# Designing a minibinder against a VapC family toxin

The target is a type II toxin-antitoxin system VapC family toxin.

Target sequence: MFISVKNREEDCNYCEKILDSIDDRKLEGIISTIVVAEVLVGFYQNKEVQEGEKFMMHVLQKYKVIPVGIEISNKAAKLRSESNIKLPDAIVAVTAFDADFLITKDDDIKRKIKSAIMPKEFVVKHLQ

Starting binder sequence: MRYEDLTPEERRVWRLLFWYALYRLSSGSYEDSARAIEEARREIAARYGEAILERIREFARSP

A model of the two together, with the target as the first chain:
Amino acid sequence: MFISVKNREEDCNYCEKILDSIDDRKLEGIISTIVVAEVLVGFYQNKEVQEGEKFMMHVLQKYKVIPVGIEISNKAAKLRSESNIKLPDAIVAVTAFDADFLITKDDDIKRKIKSAIMPKEFVVKHLQ
Amino acid sequence: MRYEDLTPEERRVWRLLFWYALYRLSSGSYEDSARAIEEARREIAARYGEAILERIREFARSP
Repeated sequence: MFISVKNREEDCNYCEKILDSIDDRKLEGIISTIVVAEVLVGFYQNKEVQEGEKFMMHVLQKYKVIPVGIEISNKAAKLRSESNIKLPDAIVAVTAFDADFLITKDDDIKRKIKSAIMPKEFVVKHLQ
Repeated sequence: MRYEDLTPEERRVWRLLFWYALYRLSSGSYEDSARAIEEARREIAARYGEAILERIREFARSP
């Protein structure tokens, strides 16, 4: 319990450095439209339409946005069929195959996806 | 209001709102996206205060 809270605060600091680097264009941030959709659901369920639109504009300005096309869908289905990864996670993982890293705090994803790396390890190894 | 009109700290908090929500969604342990955003706001308020969170909401609602 205490370790989880401590790790969350520590991950926050490393996440800040990663986000700063994307904002400064030192990193190329890549995001799937499935992730955009998941965040937008939250804004819309809270009746925050304008906030959701502002989020979309920010993402389009600061990130490379990858739609979920038929090729990604097919690869994600294969990955899910061979593993116990949930389909949205499989889509994100497949989308990251063309990127250098998939940044995640999820231990299960980290174990199953070769390019997966936690925020702390990424900052320590690649943002020095 | 433009993104560039925000202070550096306000820009960071805006980006963290998005990141904290993604954290909860990507872990697979959270099914309610509205709650992911509200918990992200709670963490921001705890770390940075309510005033900056209100500024970010003002920015988010601007044209």

All structures and binding outcomes here are computed, not measured.

## Variant 1

Problem. In the starting binder, R12 forms a salt bridge with target D20, R15 with target D20 and D23, F18 packs against target I31 and F55, and A34 meets target Q45. What follows from R to L at position 12, R to N at 15, F to L at 18 and A to F at 34?

Solution. Predicted binding is reduced. L12 and N15 touch target L19, N15 hydrogen-bonds to H58, L18 keeps F55, and F34 adds N46. The lost salt bridges may be responsible, though no replacement is isolated.

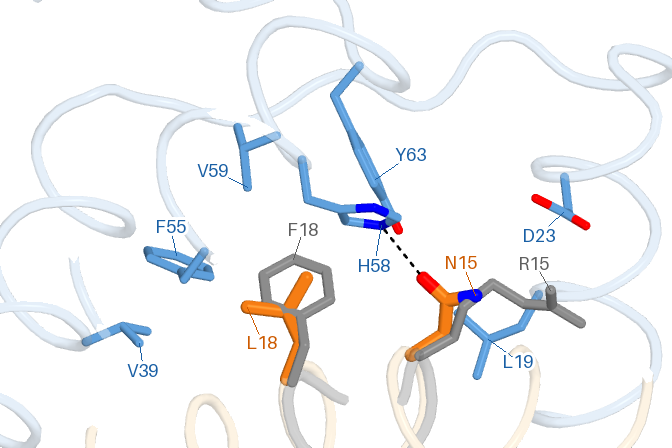
R to N at 15 and F to L at 18 near target L19, D23, F55 and H58, with old side chains gray, new ones orange and target residues blue. These views use one predicted model apiece and draw its polar contacts as dashes; the text goes by what most predictions agree on, which may be fewer bonds.

## Variant 2

Problem. What does F to L at position 18 do alone, where the first helix meets target I31 and F55?

Solution. Predicted binding is improved, and this variant becomes the parent. L18 keeps target F55 and exchanges I31 for H58. A smaller, flexible hydrophobic side chain probably fits better here.

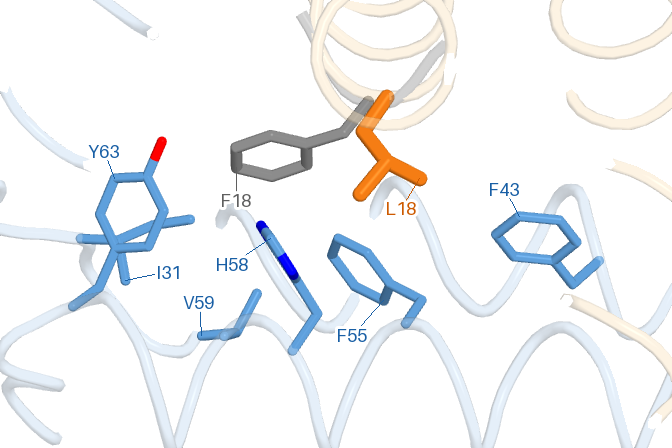
F to L at 18 among target I31, F55 and H58.

## Variant 3

Problem. Binder R24 has no stable contact, while R61 pairs with target E51. How do R to W at position 24 and R to L at 61 fare?

Solution. The variant ranks lower. W24 finds no partner, and L61 touches target Q50 and E51 but cannot form the salt bridge, a plausible cost.

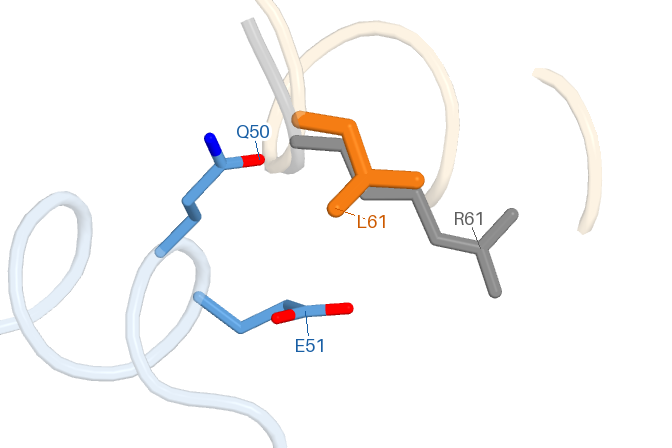
R to L at 61 beside target Q50 and E51.

## Variant 4

Problem. Binder Y3 touches target D23, H58 and K62; W14 touches K54, F55 and H58; W19 touches C15 and L19; and Y23 touches K105. What happens with Y to D at position 3, W to Y at 14, W to R at 19 and Y to S at 23?

Solution. The calculation strongly disfavors the variant and yields no reliable pose. Removing three aromatic side chains and shrinking a fourth probably strips away too much packing.

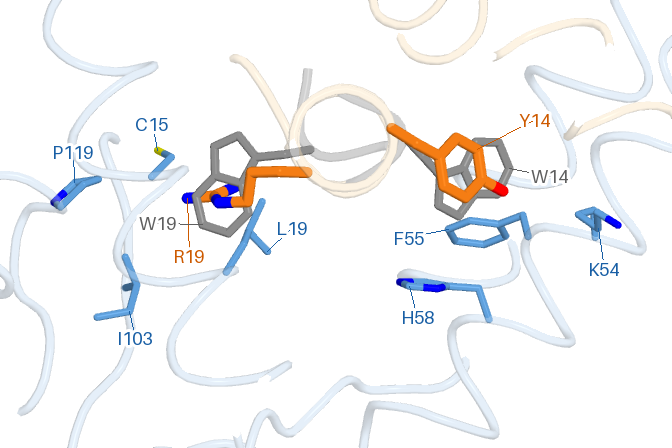
W to R at 19 and W to Y at 14 near target C15, L19, F55 and H58.

## Variant 5

Problem. Binder W14 lies against target K54, F55 and H58, hydrogen-bonding to the histidine. What does W to Y at position 14 do alone?

Solution. Predicted affinity increases, making this the parent. Y14 retains only the packing against target H58, so the contacts do not explain the gain.

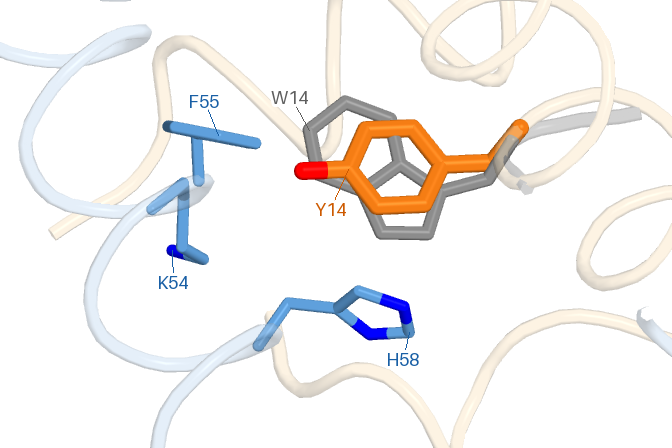
W to Y at 14 beside target K54, F55 and H58.

## Variant 6

Problem. Binder R24 still lacks a consistent partner. What is the effect of R to Y at position 24?

Solution. Predicted affinity decreases sharply. Y24 also lacks a partner, while binder contacts with target V41, Q45 and H58 disappear elsewhere. The effect seems indirect, and its cause is unclear.

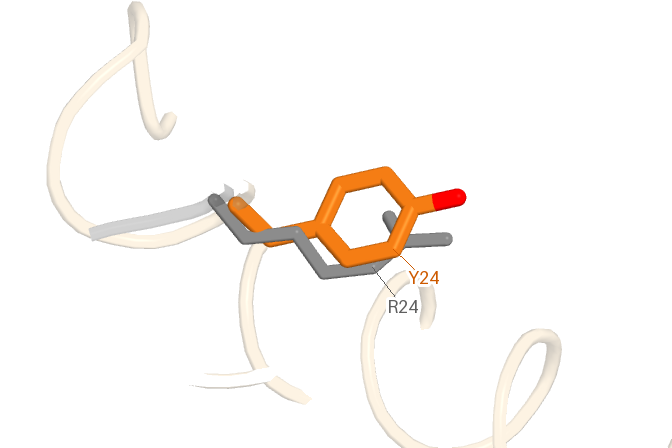
R to Y at 24, with no target residue near enough to draw.

## Variant 7

Problem. Binder M1 grazes target K54, L25 touches V39, S33 touches V41, and A60 touches E51. How do M to Y at position 1, L to I at 25, S to H at 33 and A to R at 60 compare with the parent?

Solution. They rank lower. The pose moves: Y1 gains a backbone hydrogen bond with target K54 and R60 reaches F43, but I25 and H33 lose their partners. Weaker packing on the target's valines may outweigh the gains.

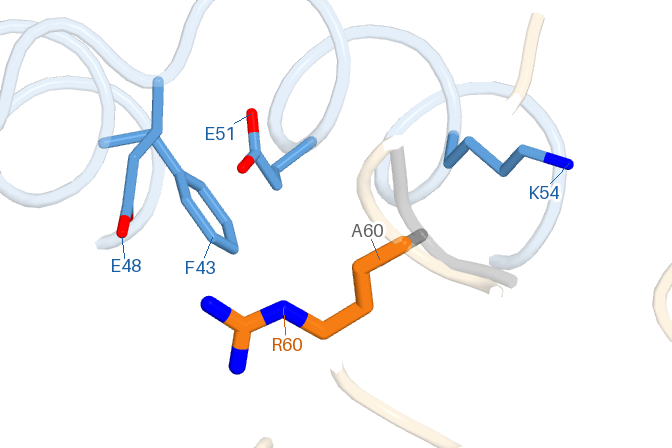
A to R at 60 near target F43 and E51.

## Variant 8

Problem. Binder L25 rests on target V39, and F59 on target K54. What comes of L to P at position 25 and F to K at 59?

Solution. Predicted binding is greatly reduced. P25 only brushes target D106, and K59 has no lasting contact. Proline may distort the first helix, and lysine may be repelled by target K54.

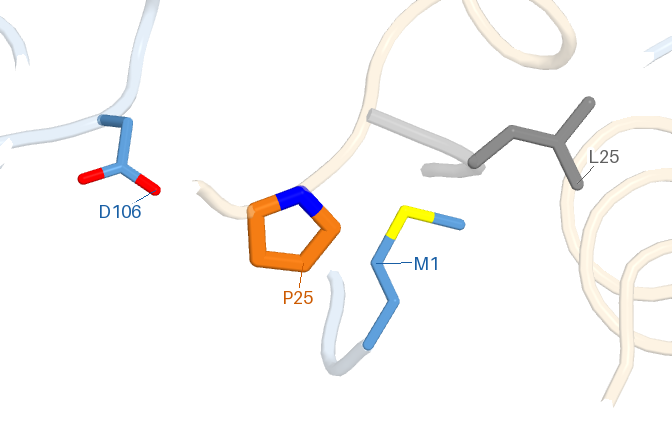
L to P at 25 near target M1 and D106, with the old binder laid onto the new pose.

## Variant 9

Problem. Binder W19 packs against target C15 and L19, and F59 against target K54. What about W to F at position 19 with F to Y at 59?

Solution. The calculation favors the pair, which becomes the parent. In a shifted pose, F19 meets target C15 and I18, while Y59 keeps K54 and hydrogen-bonds to both K54 and H58. The smaller ring may settle better and the added hydroxyl may help, but their contributions cannot be separated.

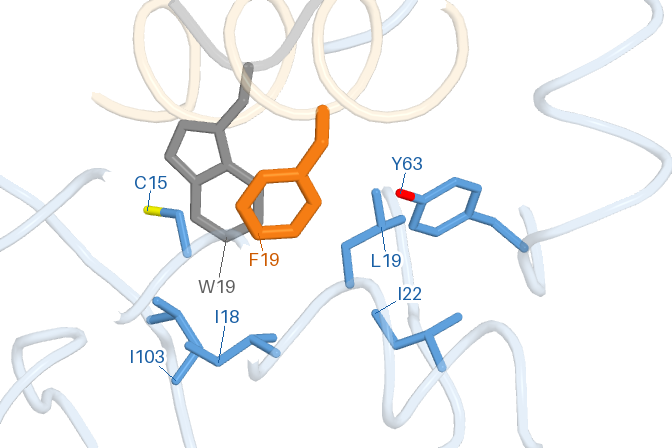
W to F at 19 among target C15, I18 and L19.

## Variant 10

Problem. Binder L18 sits against target F55 and H58. Does L to I at position 18 matter?

Solution. Predicted binding is essentially unchanged, and the parent stays. I18 touches the same residues, suggesting that either aliphatic shape fits.

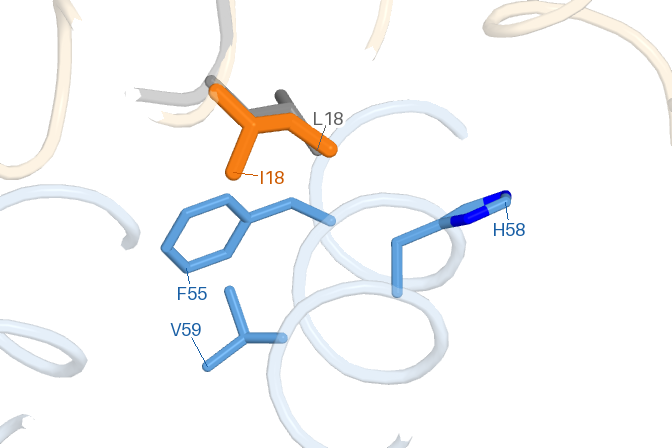
L to I at 18 beside target F55 and H58.

## Variant 11

Problem. Binder Y14 touches target H58, L16 touches E16 and L19, and I37 touches G42 and F43; binder E31 has no regular partner. What results from Y to R at position 14, L to V at 16, E to M at 31 and I to P at 37?

Solution. The variant ranks far lower, with no trustworthy pose. Proline within the second helix is one suspect, alongside lost packing at 14 and 16.

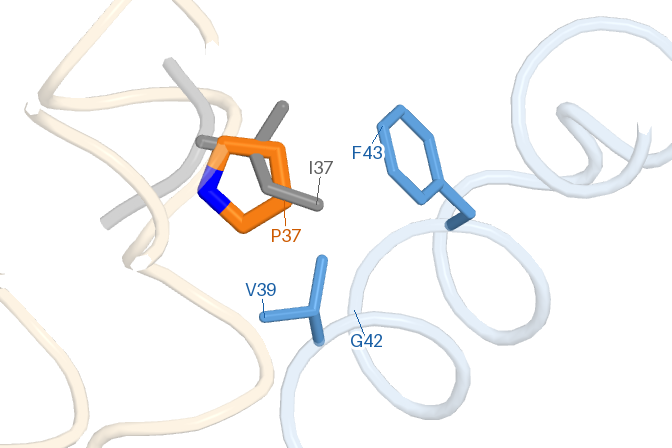
I to P at 37 near target V39, G42 and F43.

## Variant 12

Problem. Binder Y20 touches target C12, R24 lies near the like-charged target R8, and binder E31 and E39 make no stable contacts. What follows from Y to L at position 20, R to Y at 24, E to R at 31 and E to D at 39?

Solution. Predicted binding is improved, and all four replacements enter the parent. L20 packs against target C15 and Y24 against K105, while R31 and D39 remain without partners. Relieved repulsion and new packing may contribute. Tyrosine at 24 was strongly disfavored in variant 6, so its value apparently depends on the surrounding sequence and pose.

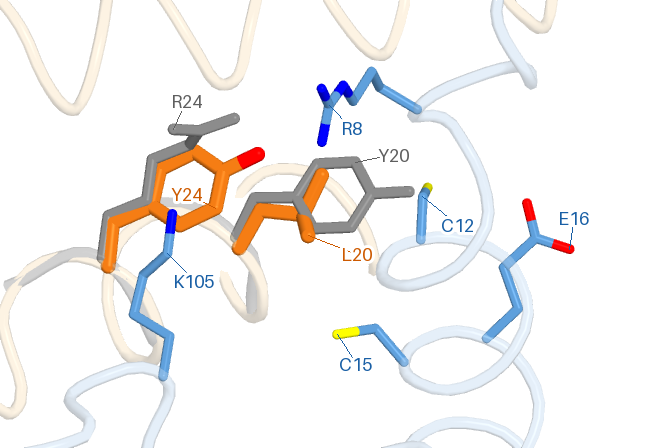
Y to L at 20 and R to Y at 24 near target R8, C12, C15 and K105.

## Variant 13

Problem. Binder E43, in the second helix, touches target C12. What does E to H at position 43 do?

Solution. The ranking barely moves, so the parent stays. H43 also touches target C12, suggesting that the negative charge is dispensable.

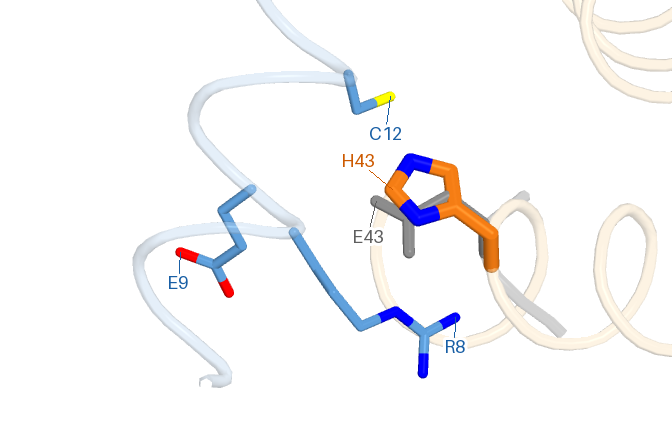
E to H at 43 near target R8, E9 and C12.

## Variant 14

Problem. At the same contact with target C12, how does E to D at position 43 fare?

Solution. Predicted affinity is about the same, and E43 is retained. D43 forms a salt bridge with target R8, but binder R42 now lies near that arginine too, perhaps cancelling the benefit.

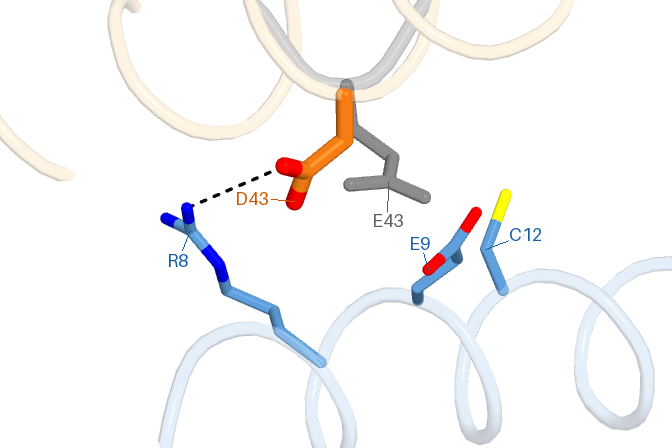
E to D at 43 near target R8, E9 and C12.

## Variant 15

Problem. Binder L18 contacts target F55 and H58, and F19 contacts target C15, I18 and L19. What happens with L to F at position 18 and F to N at 19?

Solution. Predicted affinity decreases steeply. The pose changes, F18 meets target F43 and F55, and N19 keeps only L19. Small, polar asparagine probably suits this hydrophobic patch poorly, and the pair also undoes the favored replacement of variant 2.

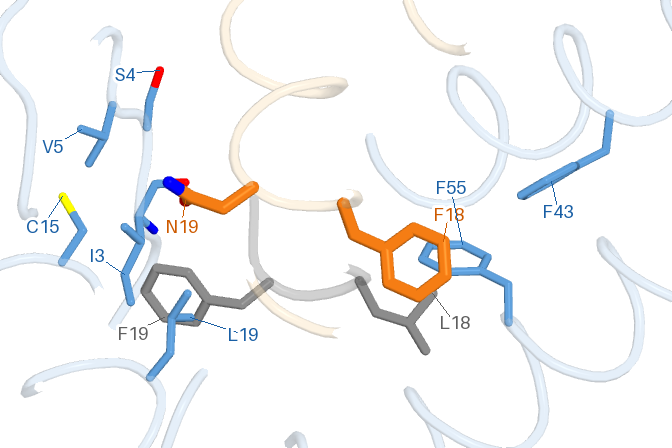
F to N at 19 and L to F at 18 near target C15, L19, F43 and F55.

## Variant 16

Problem. Binder L20 touches target C15, and L25 touches target E38 and V39. What is the effect of L to Y at both positions 20 and 25?

Solution. The calculation disfavors the pair. Y20 adds target C12, Y25 exchanges V39 for V35, and the binder's following loop loses contact with target D89 and D106. The larger rings may displace that loop.

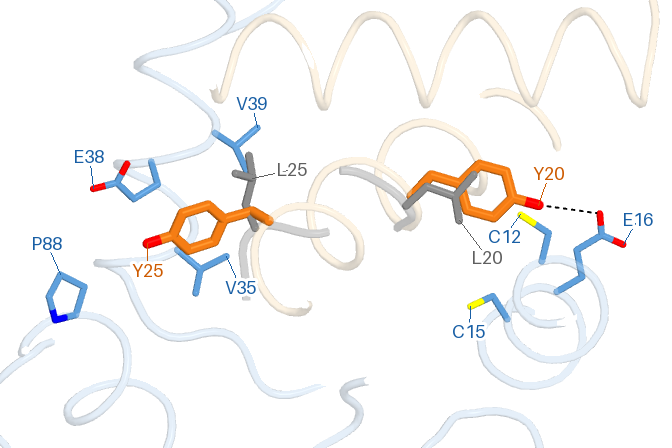
L to Y at 20 and 25 near target C12, C15, V35, E38 and V39.

## Variant 17

Problem. Binder R12 forms salt bridges with target E16 and D20. What does R to D at position 12 do?

Solution. Predicted binding is greatly reduced, and no dependable pose emerges. Aspartate probably turns attraction to these two acids into repulsion.

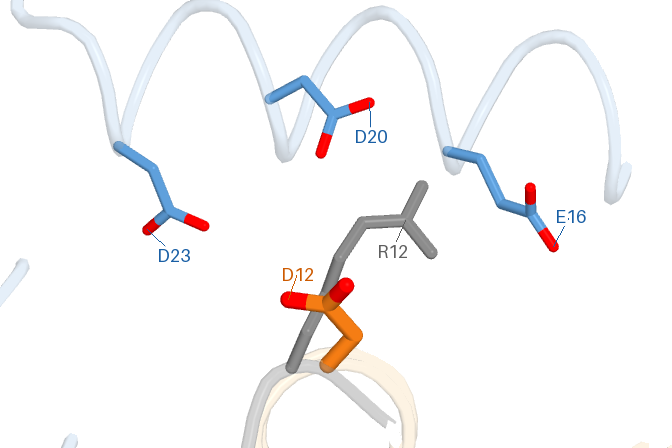
R to D at 12 near target E16, D20 and D23, with the variant laid onto the parent's pose.

## The resulting design

Variant 12 is the best overall, ranking far higher than the start with a confidently predicted interface. It carries Y14, L18, F19, L20, Y24, R31, D39 and Y59.

Final binder sequence: MRYEDLTPEERRVYRLLLFLALYYLSSGSYRDSARAIEDARREIAARYGEAILERIREYARSP

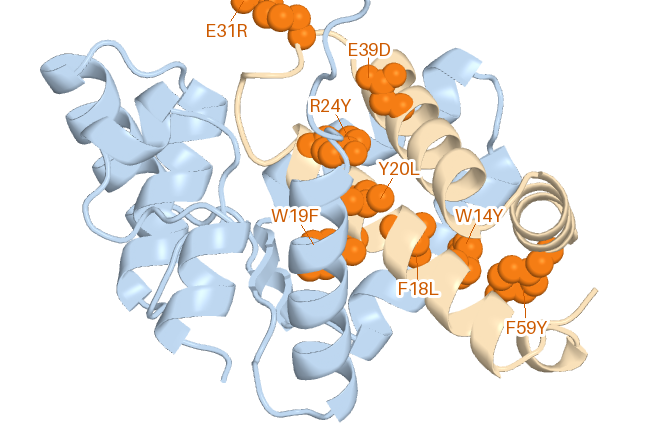
The final complex, with the target pale blue, the binder pale orange and side chains that differ from the start as orange spheres.

## What this target wants

The predictions favor a first helix with closely fitting hydrophobic side chains: tyrosine at 14 against target H58, leucine or isoleucine at 18 against F55 and H58, and phenylalanine at 19 against C15, I18 and L19. The favored design also has leucines at 20 and 25, against target C15 and V39, and binder Y23 packed among target C15, I103, K105 and P119. Binder I37 covers target G42 and F43, and Y59 hydrogen-bonds to target K54 and H58. Evidence for positions other than 14 and 18 in this group comes only from combined replacements.

The predictions also favor positive charge at binder position 12, facing target E16 and D20, with binder R15 pairing with target D23 nearby. Position 43 tolerates glutamate, aspartate or histidine, whereas tyrosine at 24 depends on context.

The calculation clearly disfavors aspartate at 12. Combined replacements also argue against polar or charged residues at 19, tyrosines together at 20 and 25, and proline within the contacting helices.